User: The target is a bacterial acyl-CoA thioesterase of the YbgC/FadM family, and the binder is a nanobody.

Target sequence: MKKIIKCEDIEFQIYIEDTDFQGVVYHSNYLKYFERSRSEFLSYANISQNKLREKDLAFIVKSIKINYLKAAELGNQIVVQSNVEKKSNARMIFYQKVVDKISREEFVNGEVEVCFINLSSKKPKKFPDDLLLIFD

Starting nanobody: QWQLVESGGGLVQAGGSLRLSCTASGFTVSTARMGWYRQTAGNEREWVAFIRVDGSTSYADSVKGRFTISRDNAKNTVYLQMNSLKPEDTAVYYCAAAISYEGYLYLYWGQGTPVTVSS

Backbone model:
Amino acid sequence: MKKIIKCEDIEFQIYIEDTDFQGVVYHSNYLKYFERSRSEFLSYANISQNKLREKDLAFIVKSIKINYLKAAELGNQIVVQSNVEKKSNARMIFYQKVVDKISREEFVNGEVEVCFINLSSKKPKKFPDDLLLIFD
Amino acid sequence: QWQLVESGGGLVQAGGSLRLSCTASGFTVSTARMGWYRQTAGNEREWVAFIRVDGSTSYADSVKGRFTISRDNAKNTVYLQMNSLKPEDTAVYYCAAAISYEGYLYLYWGQGTPVTVSS
Repeated sequence: MKKIIKCEDIEFQIYIEDTDFQGVVYHSNYLKYFERSRSEFLSYANISQNKLREKDLAFIVKSIKINYLKAAELGNQIVVQSNVEKKSNARMIFYQKVVDKISREEFVNGEVEVCFINLSSKKPKKFPDDLLLIFD
Repeated sequence: QWQLVESGGGLVQAGGSLRLSCTASGFTVSTARMGWYRQTAGNEREWVAFIRVDGSTSYADSVKGRFTISRDNAKNTVYLQMNSLKPEDTAVYYCAAAISYEGYLYLYWGQGTPVTVSS
């Protein structure tokens, strides 16, 4: 069985601050929406990023692949959908997309590689046991 | 809808025993990976024990030989038998499930049941 965890959907509205001169969401803002979903997943999985930082540990984004299919606009209500798959004891891939809440039309999709590291040494570290158990 | 309800916590003297129960509704415990976590004040939750779909079990080093996880499919319930309890076992104990549904795993938590071990 493929071990992909479904993250909870998150929803929010597009405000003028999210848009560019042409009235559409500025392309880099989708990365922030992806981040919010990943942060909610970690919180739900009982992983405190603040507590990890106190221990000189952090999740970092190693790489992002993103495809822009259709622009979201001011006033759109969007849903960020995320799934996560463990690739090793220190790396996982989030499969993320942003869709319209009503029509379910896809605005963007992407793959975000996340690595767990020691902040001082910059070396990979094994995920917290809590997280490894979820994937087991 | 899925639910997990823990029970069996309480106050116990060091060296004593307690059995925690986690009753599931909305899914069958034998089809999910079930586990127990615990959280002391001011700390993150820590993994304690889990039982896999195939019935195999794993334990954190701090509880090996003292705690036993089991399940009763007729009651749709998972147990944590805690023996030789120590004051450091004092925590809120949480049941957790990784439920397989339509090709995905879903993580669910119970509300927790407090355990106090007095010396």

Where does the nanobody sit?

Model: It covers the target's N-terminal stretch, the helix carrying Tyr44, and the C-terminal region around Leu133 and Asp136. All structures and binding outcomes in this ranked series of variants are computed, not measured. Every mutation is in the nanobody, and numbering runs sequentially along each chain, not by an antibody scheme.

User: The starting design is the current lead. Its Phe50, in CDR2, rests on target Leu133, and Tyr104, in CDR3, on target Ile4 and Asn83. Which way does binding move with F50M and Y104W?

Model: Sharply downward in the prediction, with no reliable binding pose. Flexible methionine may pack less well, or tryptophan may be too bulky.

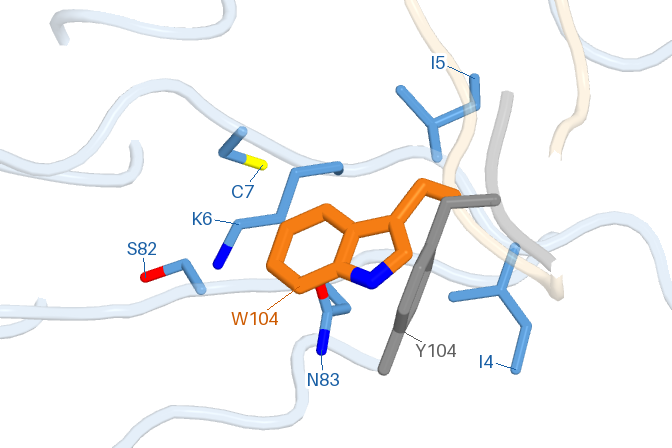
Y104W is overlaid on the lead's pose near target Ile4 and Asn83, with the old side chain gray, the new orange and target residues blue. Here and below, any dashes link polar atoms that lie close in one sampled model; the discussion ignores those that don't recur across predictions.

User: In CDR1, Arg33 hydrogen-bonds to target Asp136's backbone but lies near the target's similarly charged Lys3. Binder Tyr106 contacts target Lys6. Would R33Q with Y106L make the binder better?

Model: Probably not; predicted binding is far worse, and the placement is uncertain. Losing those contacts may outweigh any relief from charge repulsion.

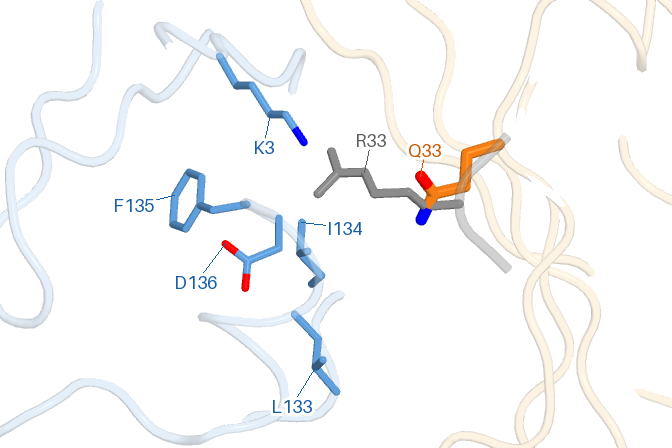
R33Q is shown with target Lys3 and Asp136.

User: Binder Phe50 and Tyr106 lie against target Leu133 and Lys6, respectively. What is the net effect of F50E and Y106Q?

Model: A large predicted loss, without a dependable pose. Both aromatic rings disappear, and burying glutamate against leucine is probably costly.

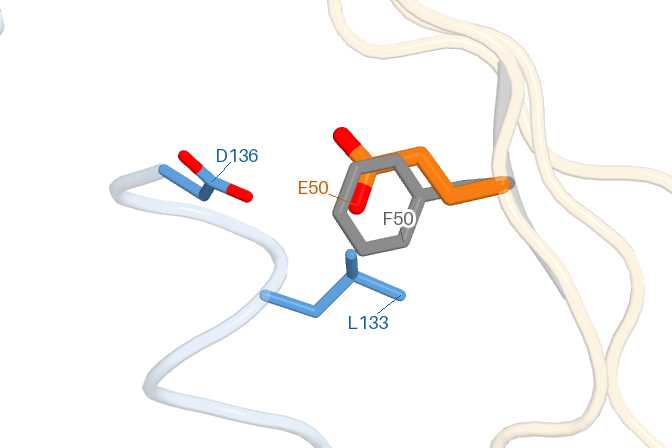
F50E is overlaid on the lead's pose beside target Leu133 and Asp136.

User: Binder Leu105 touches target Lys3 and Ile5 and pairs backbones with Ile4 and Lys6. Binder Leu107 nestles against target Tyr44, Ala45 and Ile134. What happens with L105D and L107M?

Model: Predicted binding decreases steeply, and no clear pose emerges. Aspartate plausibly suffers beside nonpolar target Ile5, though methionine may contribute.

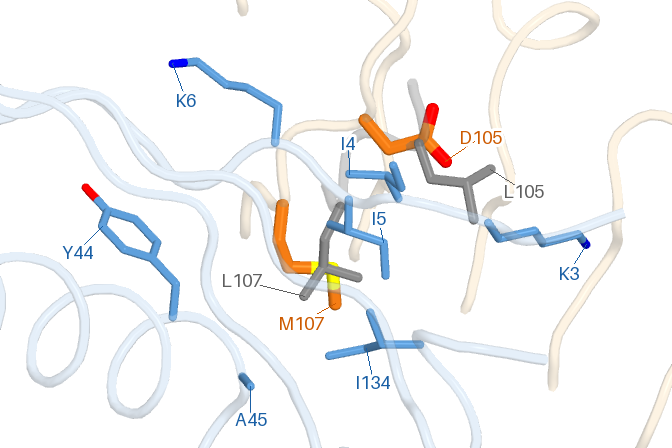
L105D and L107M appear with target Ile5, Tyr44 and Ile134.

User: R33L and L107E replace the arginine by target Asp136 and the leucine against target Tyr44. Would this variant bind less well than the current lead?

Model: Yes, far less well by prediction, with no trustworthy placement. Leucine cannot make arginine's side-chain hydrogen bond, and glutamate probably suits the hydrophobic patch poorly.

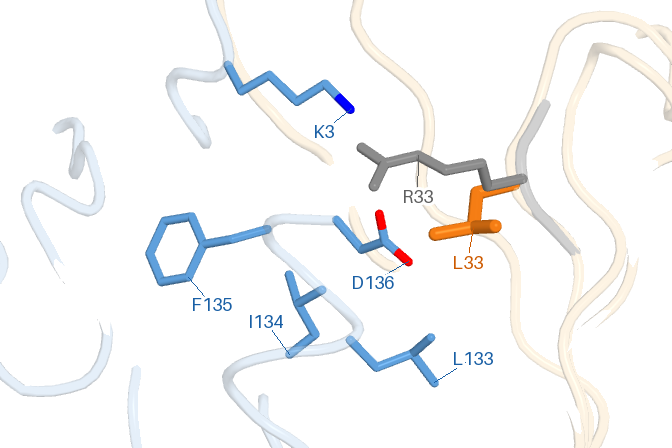
R33L is overlaid on the lead's pose near target Lys3 and Asp136.

User: Suppose the current lead acquires L105W and Y106E, where it touches target Ile5 and Lys6. Where would binding go?

Model: Most likely far downward, as the prediction finds no settled pose. Glutamate could attract lysine, but lost ring packing or crowding by tryptophan may disrupt the backbone pairing.

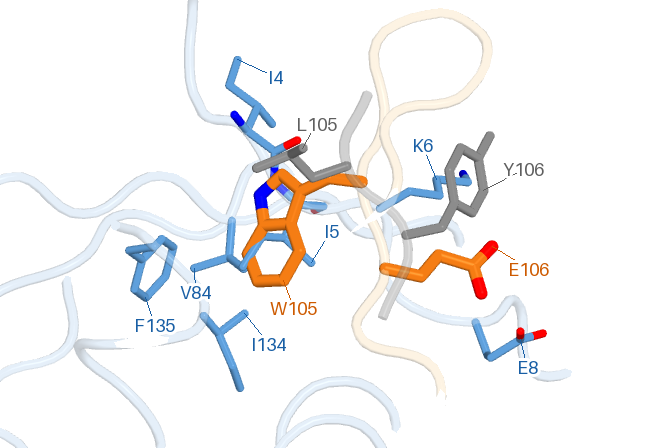
L105W and Y106E are overlaid on the lead's pose near target Ile5, Lys6 and Ile134.

User: Ser58 in CDR2 has no consistent target contact, while binder Tyr104 meets target Ile4 and Asn83. In which direction do S58K and Y104L take binding?

Model: Upward: predicted binding improves, making this the current lead. Binder Lys58 lies against target Leu133 and forms a salt bridge with Asp136, while binder Leu104 keeps tyrosine's partners. Elsewhere, binder Leu107 reaches target Ile5, and binder Trp109 loses its hydrogen bond to target Tyr44. The new charge pair is a plausible explanation, but neither mutation is tested alone.

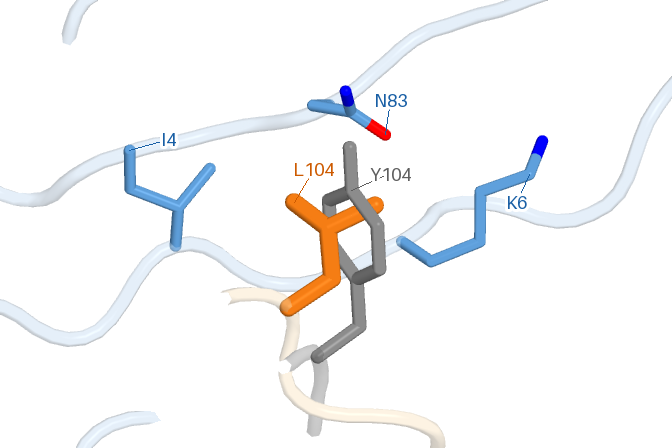
Y104L is shown with target Ile4, Lys6 and Asn83.

User: Binder Ser100 has no steady partner, and Leu104 sits on target Ile4 and Asn83. Would S100D with L104Y make a better binder?

Model: Probably, yes; predicted binding improves, and this becomes the current lead. The restored tyrosine meets the same residues, and binder Asp100 only grazes target Met1. The pose shifts: binder Lys58 trades target Leu133 and Asp136 for Leu132 and a salt bridge with Asp129, while framework Tyr37 hydrogen-bonds to target Asp130's backbone. The gain may reflect this overall resettling.

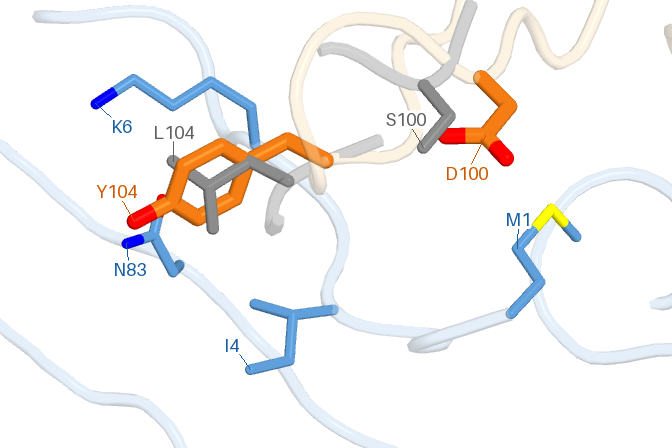
L104Y and S100D appear with target Met1, Ile4 and Asn83.

User: Binder Gly55 makes no lasting contact, whereas Lys58 now pairs with target Asp129. What is the net effect of G55D and K58S?

Model: A large net loss in modelled binding, with no reliable pose. Removing a positive charge and adding a negative one may be unfavorable against the target's acidic C-terminal region.

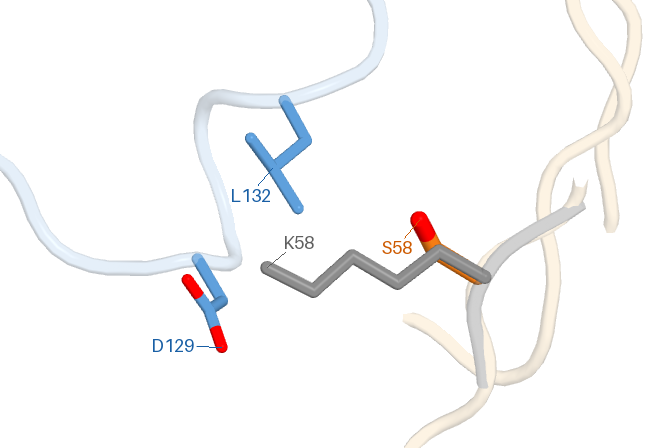
K58S is overlaid on the lead's pose beside target Asp129 and Leu132.

User: Binder Tyr104 contacts target Ile4 and Asn83, and binder Tyr108 brushes target Tyr44. What happens with Y104W and Y108V?

Model: Computed binding decreases greatly, leaving the placement unresolved. Both variants with Trp104 fare badly, suggesting a size limit, although each carries another mutation.

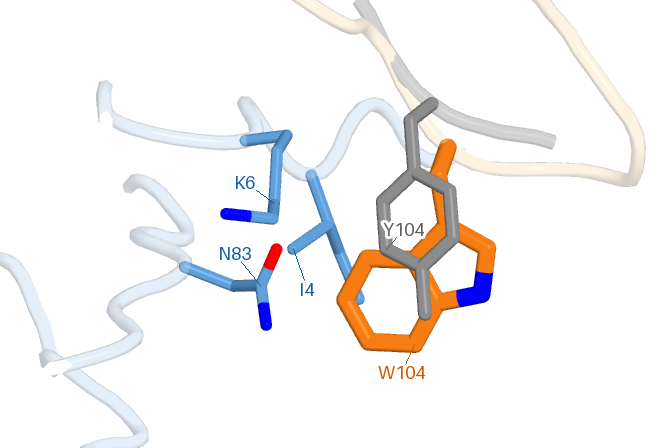
Y104W is shown with target Ile4, Lys6 and Asn83.

User: Binder Ala97 skims target Leu133, and binder Leu105 now lies against target Ile5 and Ile134. Would the A97Y and L105F variant bind less well?

Model: Yes, it is predicted to bind much less well, with no convincing pose. Either added ring may need more room than is available.

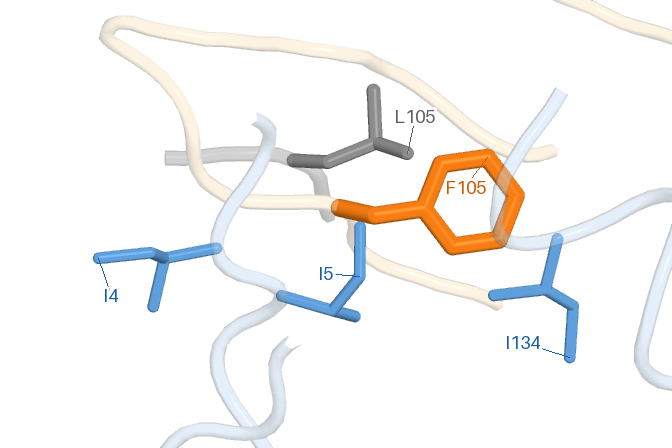
L105F is shown with target Ile4, Ile5 and Ile134.

User: Binder Ala96 and Gly103 lightly touch target Leu133 and Ile4, respectively. If the current lead acquires A96V and G103Y, which way would binding move?

Model: Probably nowhere; predicted binding stays about flat, so neither mutation is kept. The valine has no steady contact, and the tyrosine only grazes target Ile4. Contacts around target Asp130, Leu132 and Leu133 rearrange, but neither new side chain seems to add useful packing.

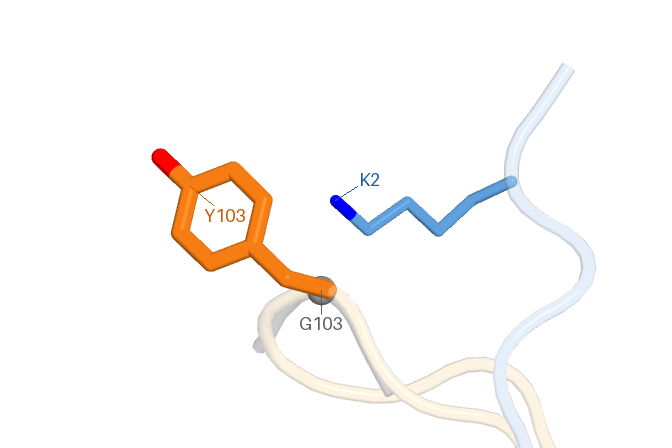
G103Y is shown with target Lys2.

User: Y104N and L105V replace the ring on target Ile4 and Asn83 and the leucine on target Ile5 and Ile134. In which direction does binding change?

Model: Downward: predicted binding deteriorates severely, and the pose is uncertain. The smaller side chains may leave those isoleucines poorly covered.

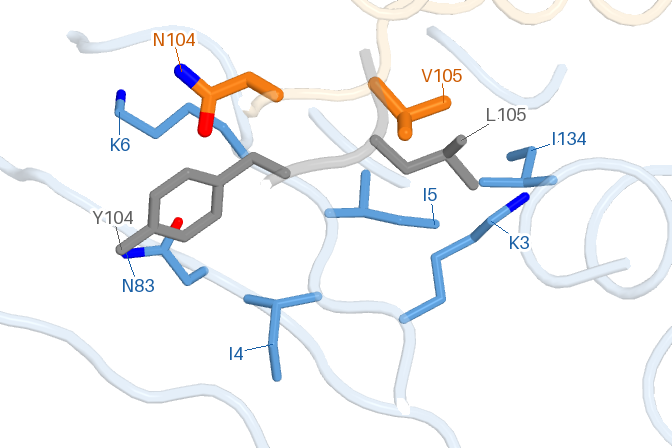
L105V and Y104N appear with target Ile4, Ile5, Asn83 and Ile134.

User: Binder Asp100 just reaches target Met1, while binder Leu105 contacts target Ile5 and Ile134. Would D100G with L105T improve the binder?

Model: Probably, yes; predicted binding rises, and this is now the current lead. Binder Thr105 keeps the backbone pairing, packs against target Met1 and Ile5, and hydrogen-bonds to target Lys2's backbone. The glycine only brushes Met1. Binder Arg33 also gains contact with target Met1, and framework Glu44 forms a salt bridge with target Lys55. Threonine may suit this spot by offering both a methyl for packing and a hydroxyl for exposed backbone, though glycine could share the credit.

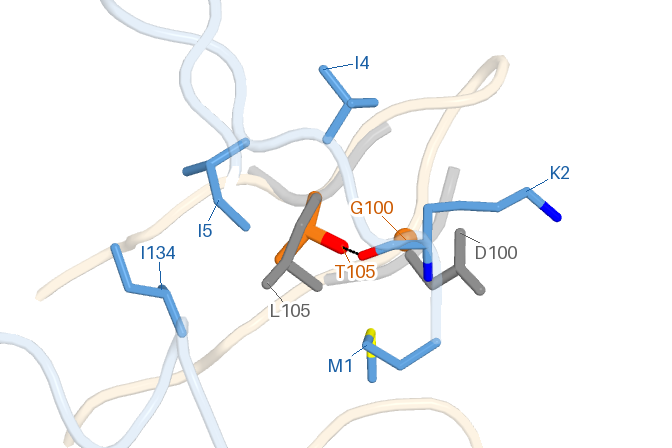
L105T and D100G appear with target Met1, Lys2 and Ile5.

User: Arg52 in CDR2 forms a salt bridge with target Asp136, and binder Tyr108 skims target Tyr44. What is the net effect of R52Q and Y108A?

Model: A large predicted loss. Glutamine hardly reaches target Asp136, alanine's contact remains marginal, and the pose shifts, breaking binder Tyr37's contacts with target Asp130. The missing salt bridge is a likely cause, though binder Tyr108 may also support its own loop.

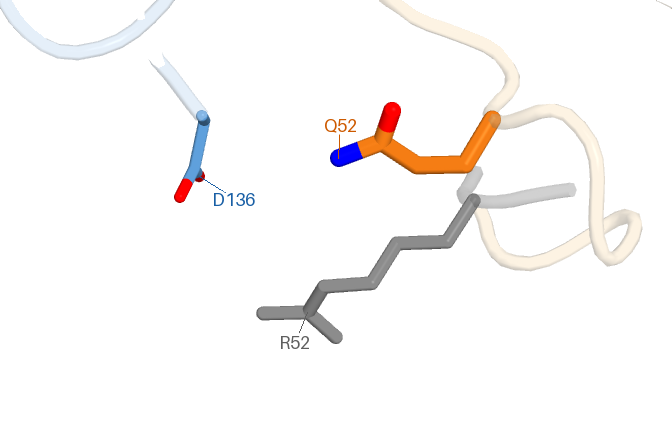
R52Q is shown with target Asp136.

User: Binder Thr105 hydrogen-bonds to target Lys2, and binder Tyr106 leans on target Lys6. What happens with T105I and Y106G?

Model: Expected binding decreases sharply, with no dependable pose. Isoleucine lacks the hydroxyl, while glycine removes the ring and may loosen the paired backbone.

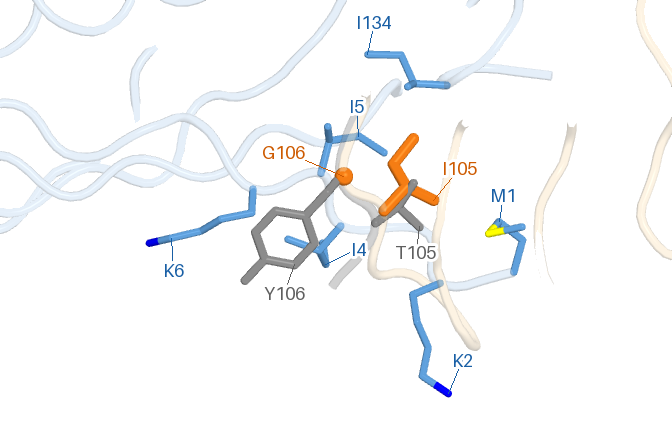
T105I and Y106G are overlaid on the lead's pose near target Lys2, Ile5 and Lys6.

User: Binder Gly103 grazes target Lys2 and Ile4, and binder Tyr104 contacts target Ile4, Lys6 and Asn83. Would G103W with Y104F bind less well?

Model: Yes, far less well in the prediction, which yields no firm placement. The contacts do not clearly explain this, since phenylalanine retains the ring and an earlier variant tolerates tyrosine at 103.

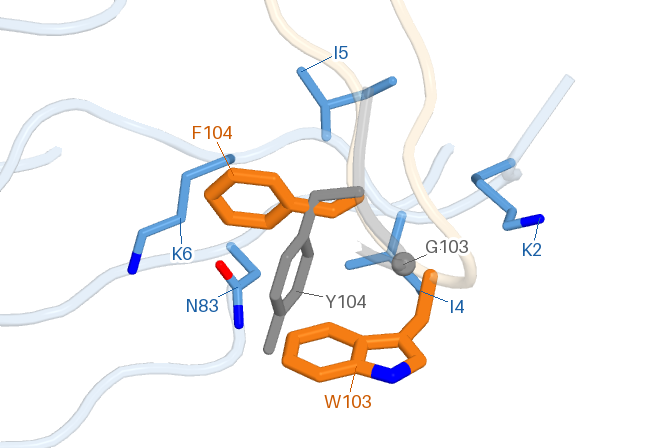
Y104F and G103W are overlaid on the lead's pose near target Lys2, Ile4 and Asn83.

User: Binder Ala32 brushes target Met1, and binder Leu107 sits against target Tyr44, Ala45 and Ile134. If the current lead acquires A32L and L107V, where would binding go?

Model: Most likely far downward, with no clear pose predicted. Valine may be too short for that patch, or the added leucine may crowd CDR1.

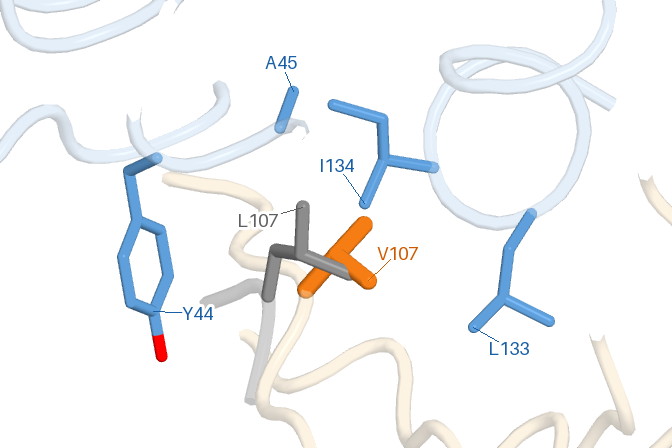
L107V is overlaid on the lead's pose near target Tyr44, Ala45 and Ile134.

User: Which design ranks best overall?

Model: The D100G and L105T variant, which is predicted to bind far better than the starting nanobody and differs from it by S58K, S100G and L105T.

Final sequence: QWQLVESGGGLVQAGGSLRLSCTASGFTVSTARMGWYRQTAGNEREWVAFIRVDGSTKYADSVKGRFTISRDNAKNTVYLQMNSLKPEDTAVYYCAAAIGYEGYTYLYWGQGTPVTVSS

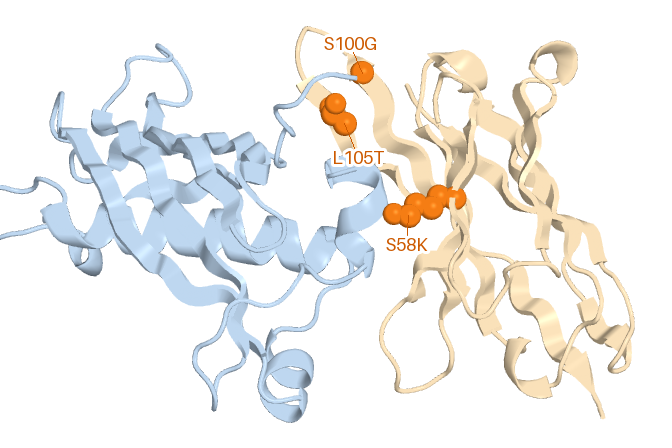
The whole final complex shows the target in pale blue and the binder in pale orange, with side chains that differ from the start as orange spheres.

User: What does this target want from a binder?

Model: The predictions favor a CDR3 that pairs its backbone with target Ile4 and Lys6 through position 105. Leucine is accommodated there, but the best design has threonine, which adds a hydrogen bond. Around it, they favor tyrosine or leucine at 104 against target Ile4 and Asn83, tyrosine at 106 against target Lys6, and leucine at 107 against target Tyr44, Ala45 and Ile134, beside framework Trp109.

At the target's C-terminal region, they favor binder Phe50 against target Leu133, and binder Arg33 and Arg52 by target Asp136. Binder Lys58 is present in every improved design, although it is not among the final design's main contacts.

They disfavor acidic residues at binder positions 50, 105 and 107, tryptophan at 104, aromatic rings at 105, and losing Arg52 or Tyr106. Because the mutations come in pairs, each single-position preference remains an inference.